# Tuning a nanobody loop against an acidic helical surface

The starting design is a 123-residue nanobody that rests its CDR3 loop against the helices of a DUF1128 domain-containing protein from Thermoactinomycetaceae. All structures and outcomes here come from computation, and none has been measured.

Target sequence: MKRRDNLERMDEVNLEVANQANLEFLVKEIKGHLKIVNAALISPEDFRISDYEDLLEIYQLIQKKQGRLTMMEIEGILEELGELRKAHRS

Starting nanobody: QVQLQESGGGLVQAGGSLRLTCALSERISSFNVLGWFRQPPGKEREFVASLYVSSGITHYTDSVKGRFTISRDNAENTLYLQMNSLKTEDTAVYYCAASLGKIARVASAYDYWGQGTQVTVSS

Here is the predicted structure of the unmutated complex.
Amino acid sequence: MKRRDNLERMDEVNLEVANQANLEFLVKEIKGHLKIVNAALISPEDFRISDYEDLLEIYQLIQKKQGRLTMMEIEGILEELGELRKAHRS
Amino acid sequence: QVQLQESGGGLVQAGGSLRLTCALSERISSFNVLGWFRQPPGKEREFVASLYVSSGITHYTDSVKGRFTISRDNAENTLYLQMNSLKTEDTAVYYCAASLGKIARVASAYDYWGQGTQVTVSS
């Protein structure tokens, strides 16, 4: 008795570890679910490892919604991301 | 069994004021963020104001800035929304909410909700 489940391996990223590769993954995934023309303006370089838990929380919210964000949710997430970036300017 | 209970809603003329009160069954220090949301007729629930419990930092949606003030009384386990210069566009069911996370501006990120109180602003 054999089962093939080859499509699930890509979902096994260990996001409990706060590192640069996981940070880049989180930012790219969040960016991909936002419906904005200037999504290229959201990049991993805008964030630091100290933002990791906040970014993870945003990612987890998006996963809970299965990527089905309303415009109000998108605006809220953009405001949250903006505050994280602003905290690093000075 | 965290419970939130809003009160203070009602009918008010444009330009008037109301103060909404939200009684929490737990200490305010148990939460990271407290917030007010509203659901206008025929629209989805939208963010109004939030307060980070530890820092005291507040945020407001643009349409209420300068008119609404979120505040709390830790000793009474109470959250407030002072609403001044009310407009007909402020008509909605208002909800208080509490979160164990850090996302303050997205309704689906809040863990606990009141049942809502109706605010109706007539011209």

Numbering runs sequentially along each chain, without an antibody scheme. The target site is rich in acidic residues, with a hydrophobic patch around L61. The binder's I103, V106 and A109 cover that patch, while its K102 and R105 form salt bridges to target D54 and E80, respectively. The loop's backbone hydrogen-bonds to target E57 and E80, and binder S108 to target E73. From the nanobody's framework, E44 reaches target T70 and M72.

Each variant is built on the best design so far, called the template.

## 1. K102N/V106E

With K102N/V106E, the modelled interaction gets much weaker. No reliable pose emerges, so the template's contacts are the only guide. Asparagine gives up the charge that pairs with target D54, and glutamate would put a negative charge beside target L61 and E73. Either could be responsible.

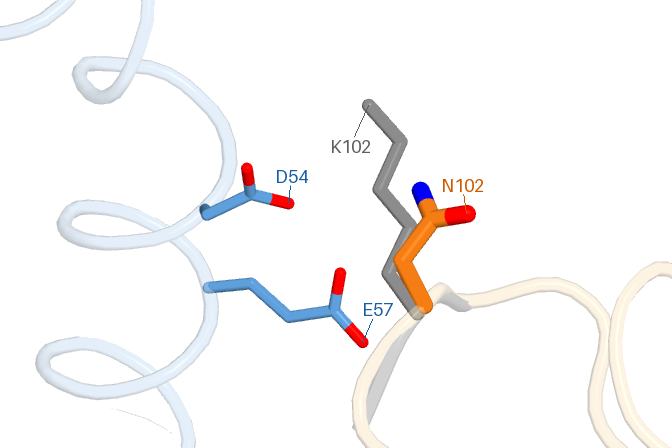
K102N overlaid on the template's pose near target D54 and E57, with the old side chain gray, the new one orange and target residues blue. In every panel, a dashed line is a polar contact in that particular model; the discussion ignores those that don't recur across predictions.

## 2. G101H/R105H

G101H/R105H is predicted to be tolerated, and the template stays as it is. Binder position 101 only grazes target E57 with either residue. H105 trades the salt bridge to target E80 for a hydrogen bond and adds contact with target G76, while binder H59 meets target E83. These additions may offset the lost charge.

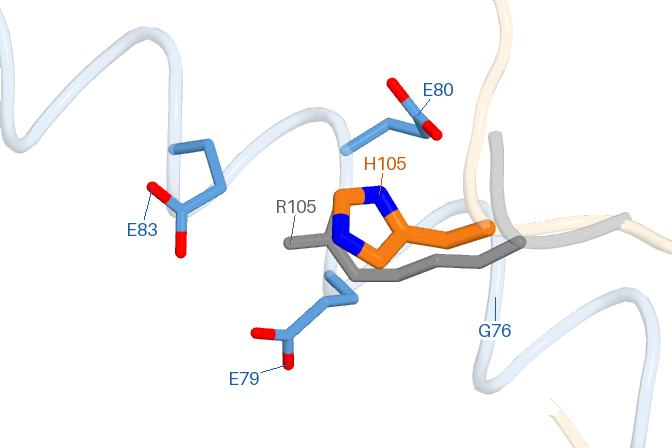
R105H beside target G76, E79, E80 and E83.

## 3. G101D/V106L

G101D/V106L brings a large predicted loss, and the nanobody can no longer be placed with confidence. Aspartate may be repelled by nearby target E57. Leucine remains hydrophobic, but it reaches farther than valine and may fit badly among target L61, E73 and G76.

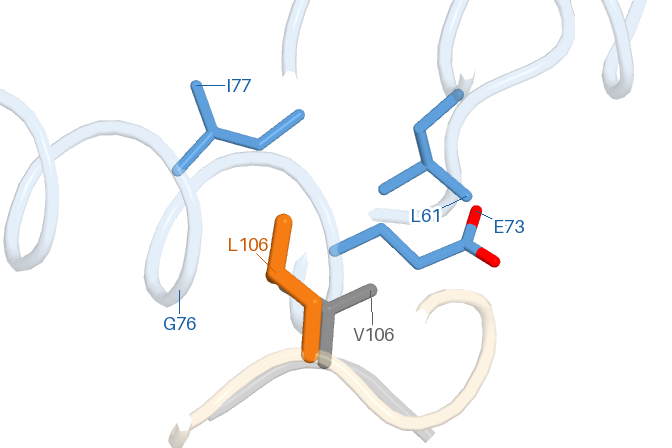
V106L overlaid on the template's pose, with target L61, E73, G76 and I77.

## 4. A104W/R105H

The A104W/R105H variant is a far poorer predicted binder, with no dependable pose. In the template, both positions hydrogen-bond to target E80 through their backbone. Because R105H is tolerated in variant 2, suspicion falls on the tryptophan, whose bulk could push this stretch of loop out of position.

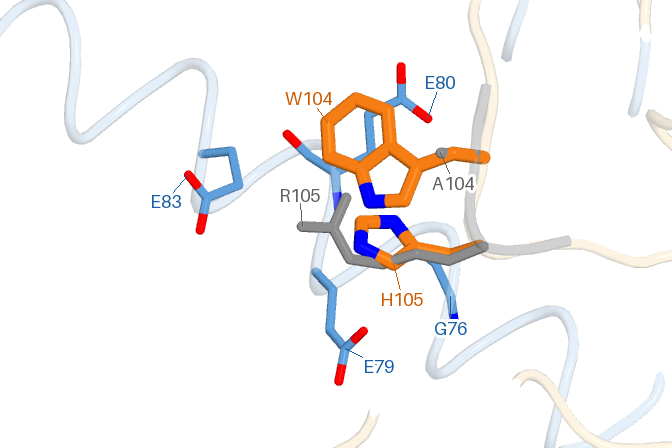
A104W and R105H with target G76, E79, E80 and E83.

## 5. V53I/S55T

V53I/S55T leaves the modelled interaction essentially unchanged and is not carried forward. Neither CDR2 position keeps a consistent contact with the target before or after, which probably explains the tolerance. Binder H59 and R105 pick up packing against target E83, to no evident benefit.

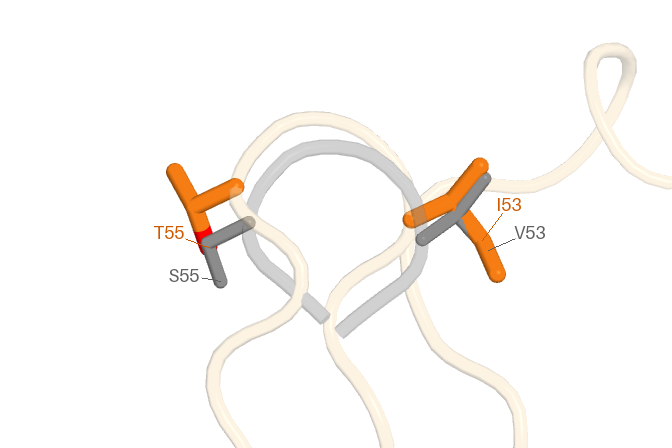
V53I and S55T, with no target residue close enough to draw.

## 6. Y52S/K102R

Y52S/K102R is predicted to be advantageous, and this variant becomes the template. Arginine keeps lysine's salt bridge to target D54 and backbone bond to E57, adds a salt bridge to E53, and lies against these same residues. Its broad, charged tip seems well suited to neighbouring acids. Serine removes a glancing contact between binder Y52 and target E80. The contacts point to arginine as the source of the gain, though serine may contribute.

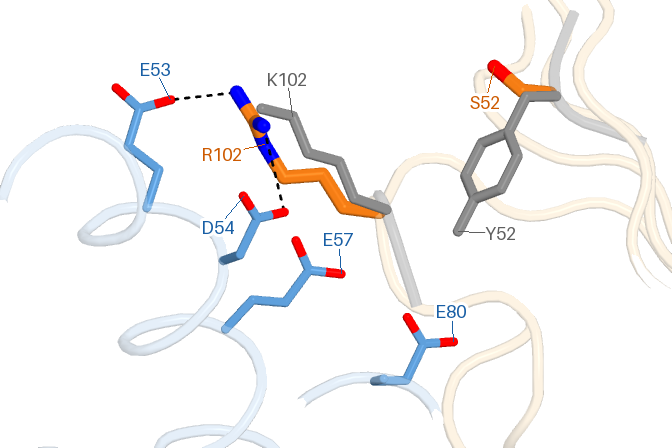
Y52S and K102R with target E53, D54, E57 and E80.

## 7. R102H/R105S

The modelled interaction gets weaker with R102H/R105S. H102 retains the backbone bond to target E57 but loses the salt bridges to E53 and D54. S105 still hydrogen-bonds to target E80, yet lacks the salt bridges that R105 makes to E79, E80 and E83 in this template. Removing both positive charges from so acidic an interface is a likely cause.

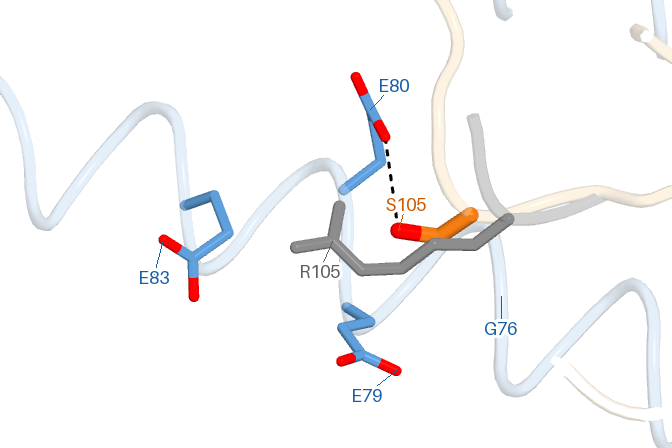
R105S beside target G76, E79, E80 and E83.

## 8. R102K/A109P

R102K/A109P gives a predicted loss. Lysine pairs with target E53 but lacks arginine's packing and its salt bridge to D54. Proline touches target L61 as alanine does, although it could strain the loop. The result fits a preference for arginine at binder position 102 without proving it.

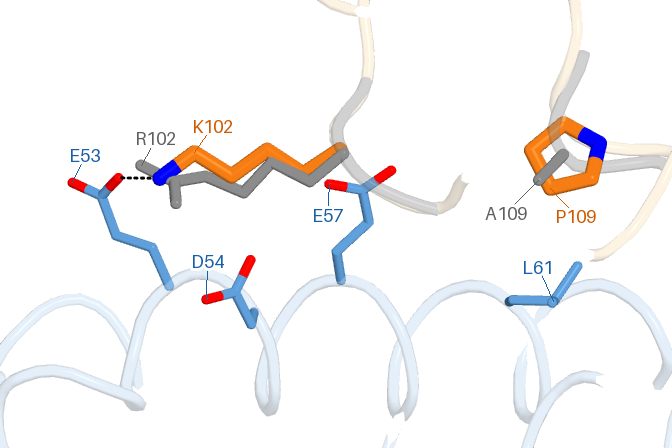
R102K and A109P with target E53, D54, E57 and L61.

## 9. R102G/V106L

R102G/V106L is predicted to be severely damaging, and its pose is uncertain. Glycine has no side chain to offer target E53 and D54, and it may loosen the loop. Leucine at binder position 106 again accompanies a large loss, but again has a partner that could explain it.

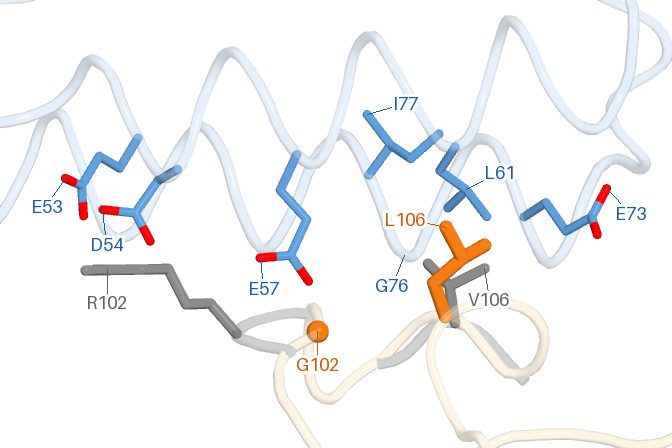
R102G and V106L overlaid on the template's pose, with target residues including E53, D54, L61 and E73.

## 10. R102G/S108T

R102G/S108T makes a much poorer predicted binder, with no convincing placement on the target. Threonine preserves the hydroxyl group that could bond to target E73, whereas glycine erases the salt bridges to E53 and D54. Shared with variant 9, R102G is the likelier cause.

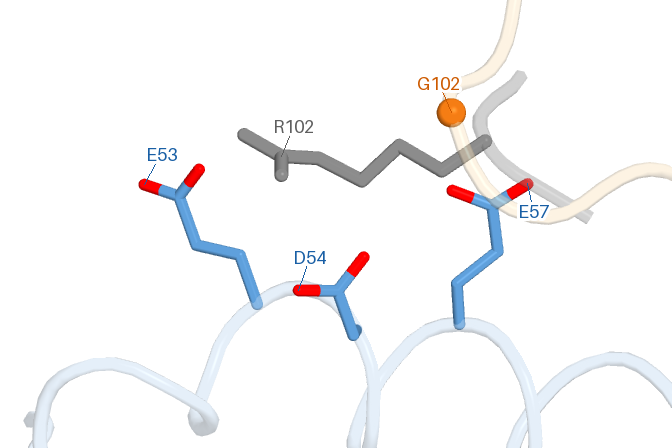
R102G overlaid on the template's pose near target E53, D54 and E57.

## 11. I103L/R105D

A large predicted loss follows I103L/R105D, leaving no trustworthy pose to inspect. Aspartate reverses the charge facing target E79, E80 and E83, so repulsion is plausible. Leucine also changes the shape of a side chain that sits among target E57, I58, L61 and E80, and the two effects cannot be separated.

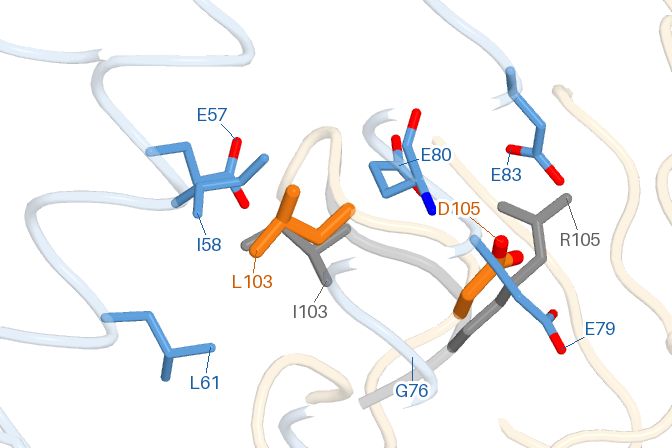
I103L and R105D with target residues including I58, L61, E79, E80 and E83.

## 12. A104V/R105H

With A104V/R105H, the modelled interaction gets stronger, and both substitutions enter the template. The backbone bonds to target E80 persist. Histidine gives up arginine's salt bridges but hydrogen-bonds to target E80 and rests against G76, while binder V106 gains contact with target I77. Since R105H brings no net gain in variant 2, valine may help seat the loop, or the benefit may depend on the newer template.

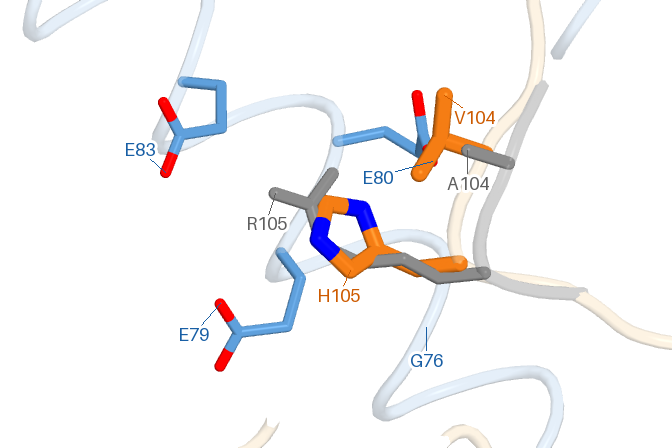
A104V and R105H with target G76, E79, E80 and E83.

## 13. H105Y/V106F

H105Y/V106F is predicted to be highly damaging, and no pose stands out as reliable. Both substitutions enlarge side chains that lie against the target helix at G76. Crowding is a reasonable guess, especially where phenylalanine must fit into valine's place beside target L61, E73 and I77.

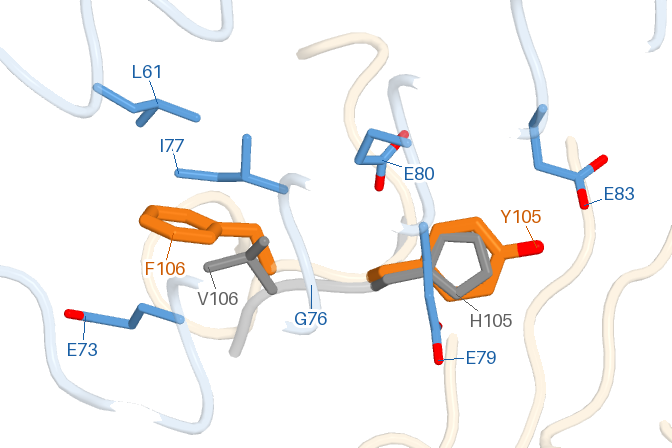
H105Y and V106F with target residues including L61, G76, I77 and E80.

## 14. R102H/S108H

The R102H/S108H variant is a poorer predicted binder. As in variant 7, H102 keeps only the backbone bond to target E57. H108 exchanges serine's hydrogen bond to target E73 for packing against L61 and K65, which apparently does not repay the polar contacts lost at the two positions.

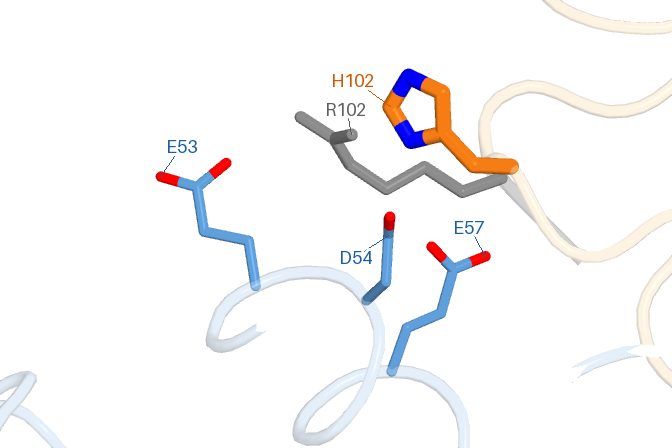
R102H beside target E53, D54 and E57.

## 15. G101L/A109S

G101L/A109S weakens the modelled interaction. Leucine makes fuller contact with target E57, but S109 no longer holds against target L61, and binder R102 loses its packing on target D54. Serine may be too polar for the hydrophobic patch, or leucine may disturb the neighbouring arginine.

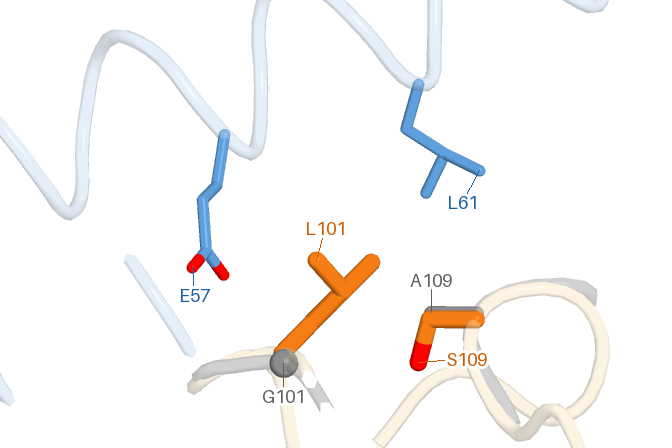
G101L and A109S with target E57 and L61.

## 16. G101H/S108Y

G101H/S108Y results in a predicted loss. H101 just brushes target E57, as it does in the tolerated variant 2. Tyrosine lies against target L61, K64 and K65 but forfeits the hydrogen bond to E73. Together with variant 14, this suggests that serine's bond is worth more than a ring's extra packing.

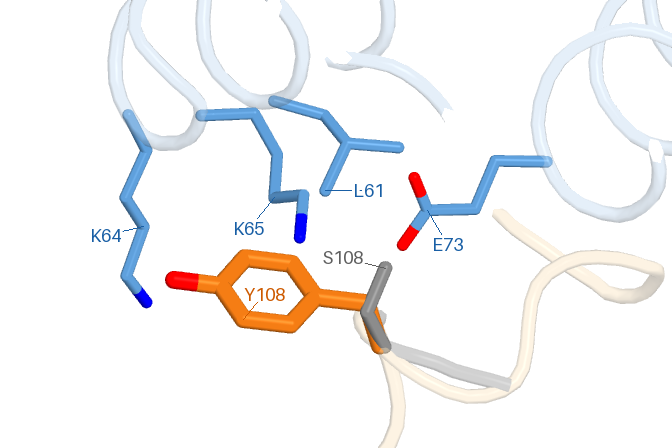
S108Y with target L61, K64, K65 and E73.

## 17. V33I/V104H

V33I/V104H delivers a predicted gain and becomes the template. The contacts do not explain why. Binder position 33, in CDR1, has no lasting contact with the target in either form, H104 keeps the same backbone bond to target E80, and binder I103 actually loses its backbone bond to target E57.

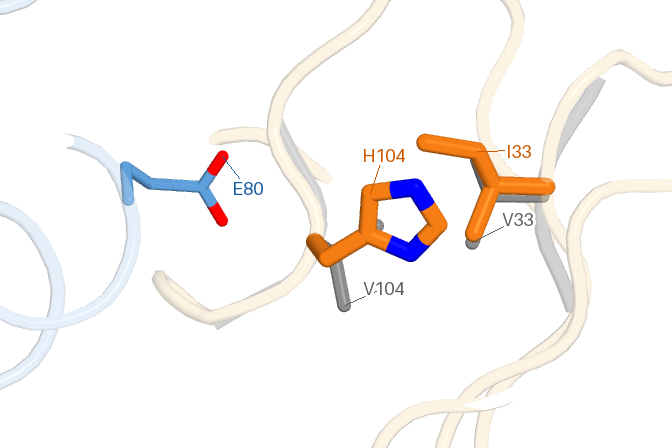
V33I and V104H with target E80.

## The final design

Variant 17 is the best design overall, carrying V33I/Y52S/K102R/A104H/R105H relative to the start. It is a far better predicted binder than the starting nanobody, although confidence in its modelled interface is only moderate.

Final nanobody: QVQLQESGGGLVQAGGSLRLTCALSERISSFNILGWFRQPPGKEREFVASLSVSSGITHYTDSVKGRFTISRDNAENTLYLQMNSLKTEDTAVYYCAASLGRIHHVASAYDYWGQGTQVTVSS

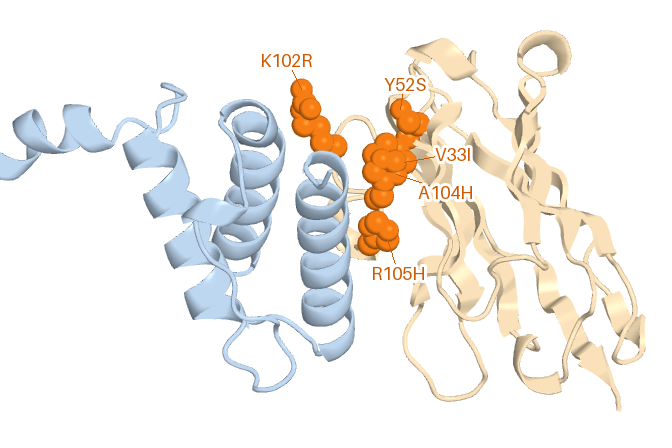
The final complex, with the target pale blue, the binder pale orange and side chains that differ from the start as orange spheres.

## What this target wants from a binder

The predictions favor a CDR3 that covers the patch around target L61 with modest hydrophobic side chains and meets the surrounding acids with salt bridges and hydrogen bonds. Substitutions always come in pairs here, so preferences at single positions are inferences.

At binder position 102, the favored residue is arginine, spanning target E53 and D54. Every variant that replaces it is a poorer predicted binder. Binder I103 and V106 form the hydrophobic centre, and all variants that alter either show large predicted losses, even when the replacement is leucine.

Binder positions 104 and 105 hold target E80 through their backbone. Alanine, valine and histidine all appear acceptable at 104, while tryptophan looks too bulky. Position 105 suits arginine or histidine, so a salt bridge there seems optional. At 108, the predictions favor a small serine that can bond to target E73. Outside CDR3, binder E44 and E46 rest on target M72 and binder H59 on target E83, though no variant tests these positions.

The predictions argue against adding acidic residues to the contacting loop, putting glycine at 102, enlarging V106, or trading the hydrogen bond at 108 for an aromatic ring.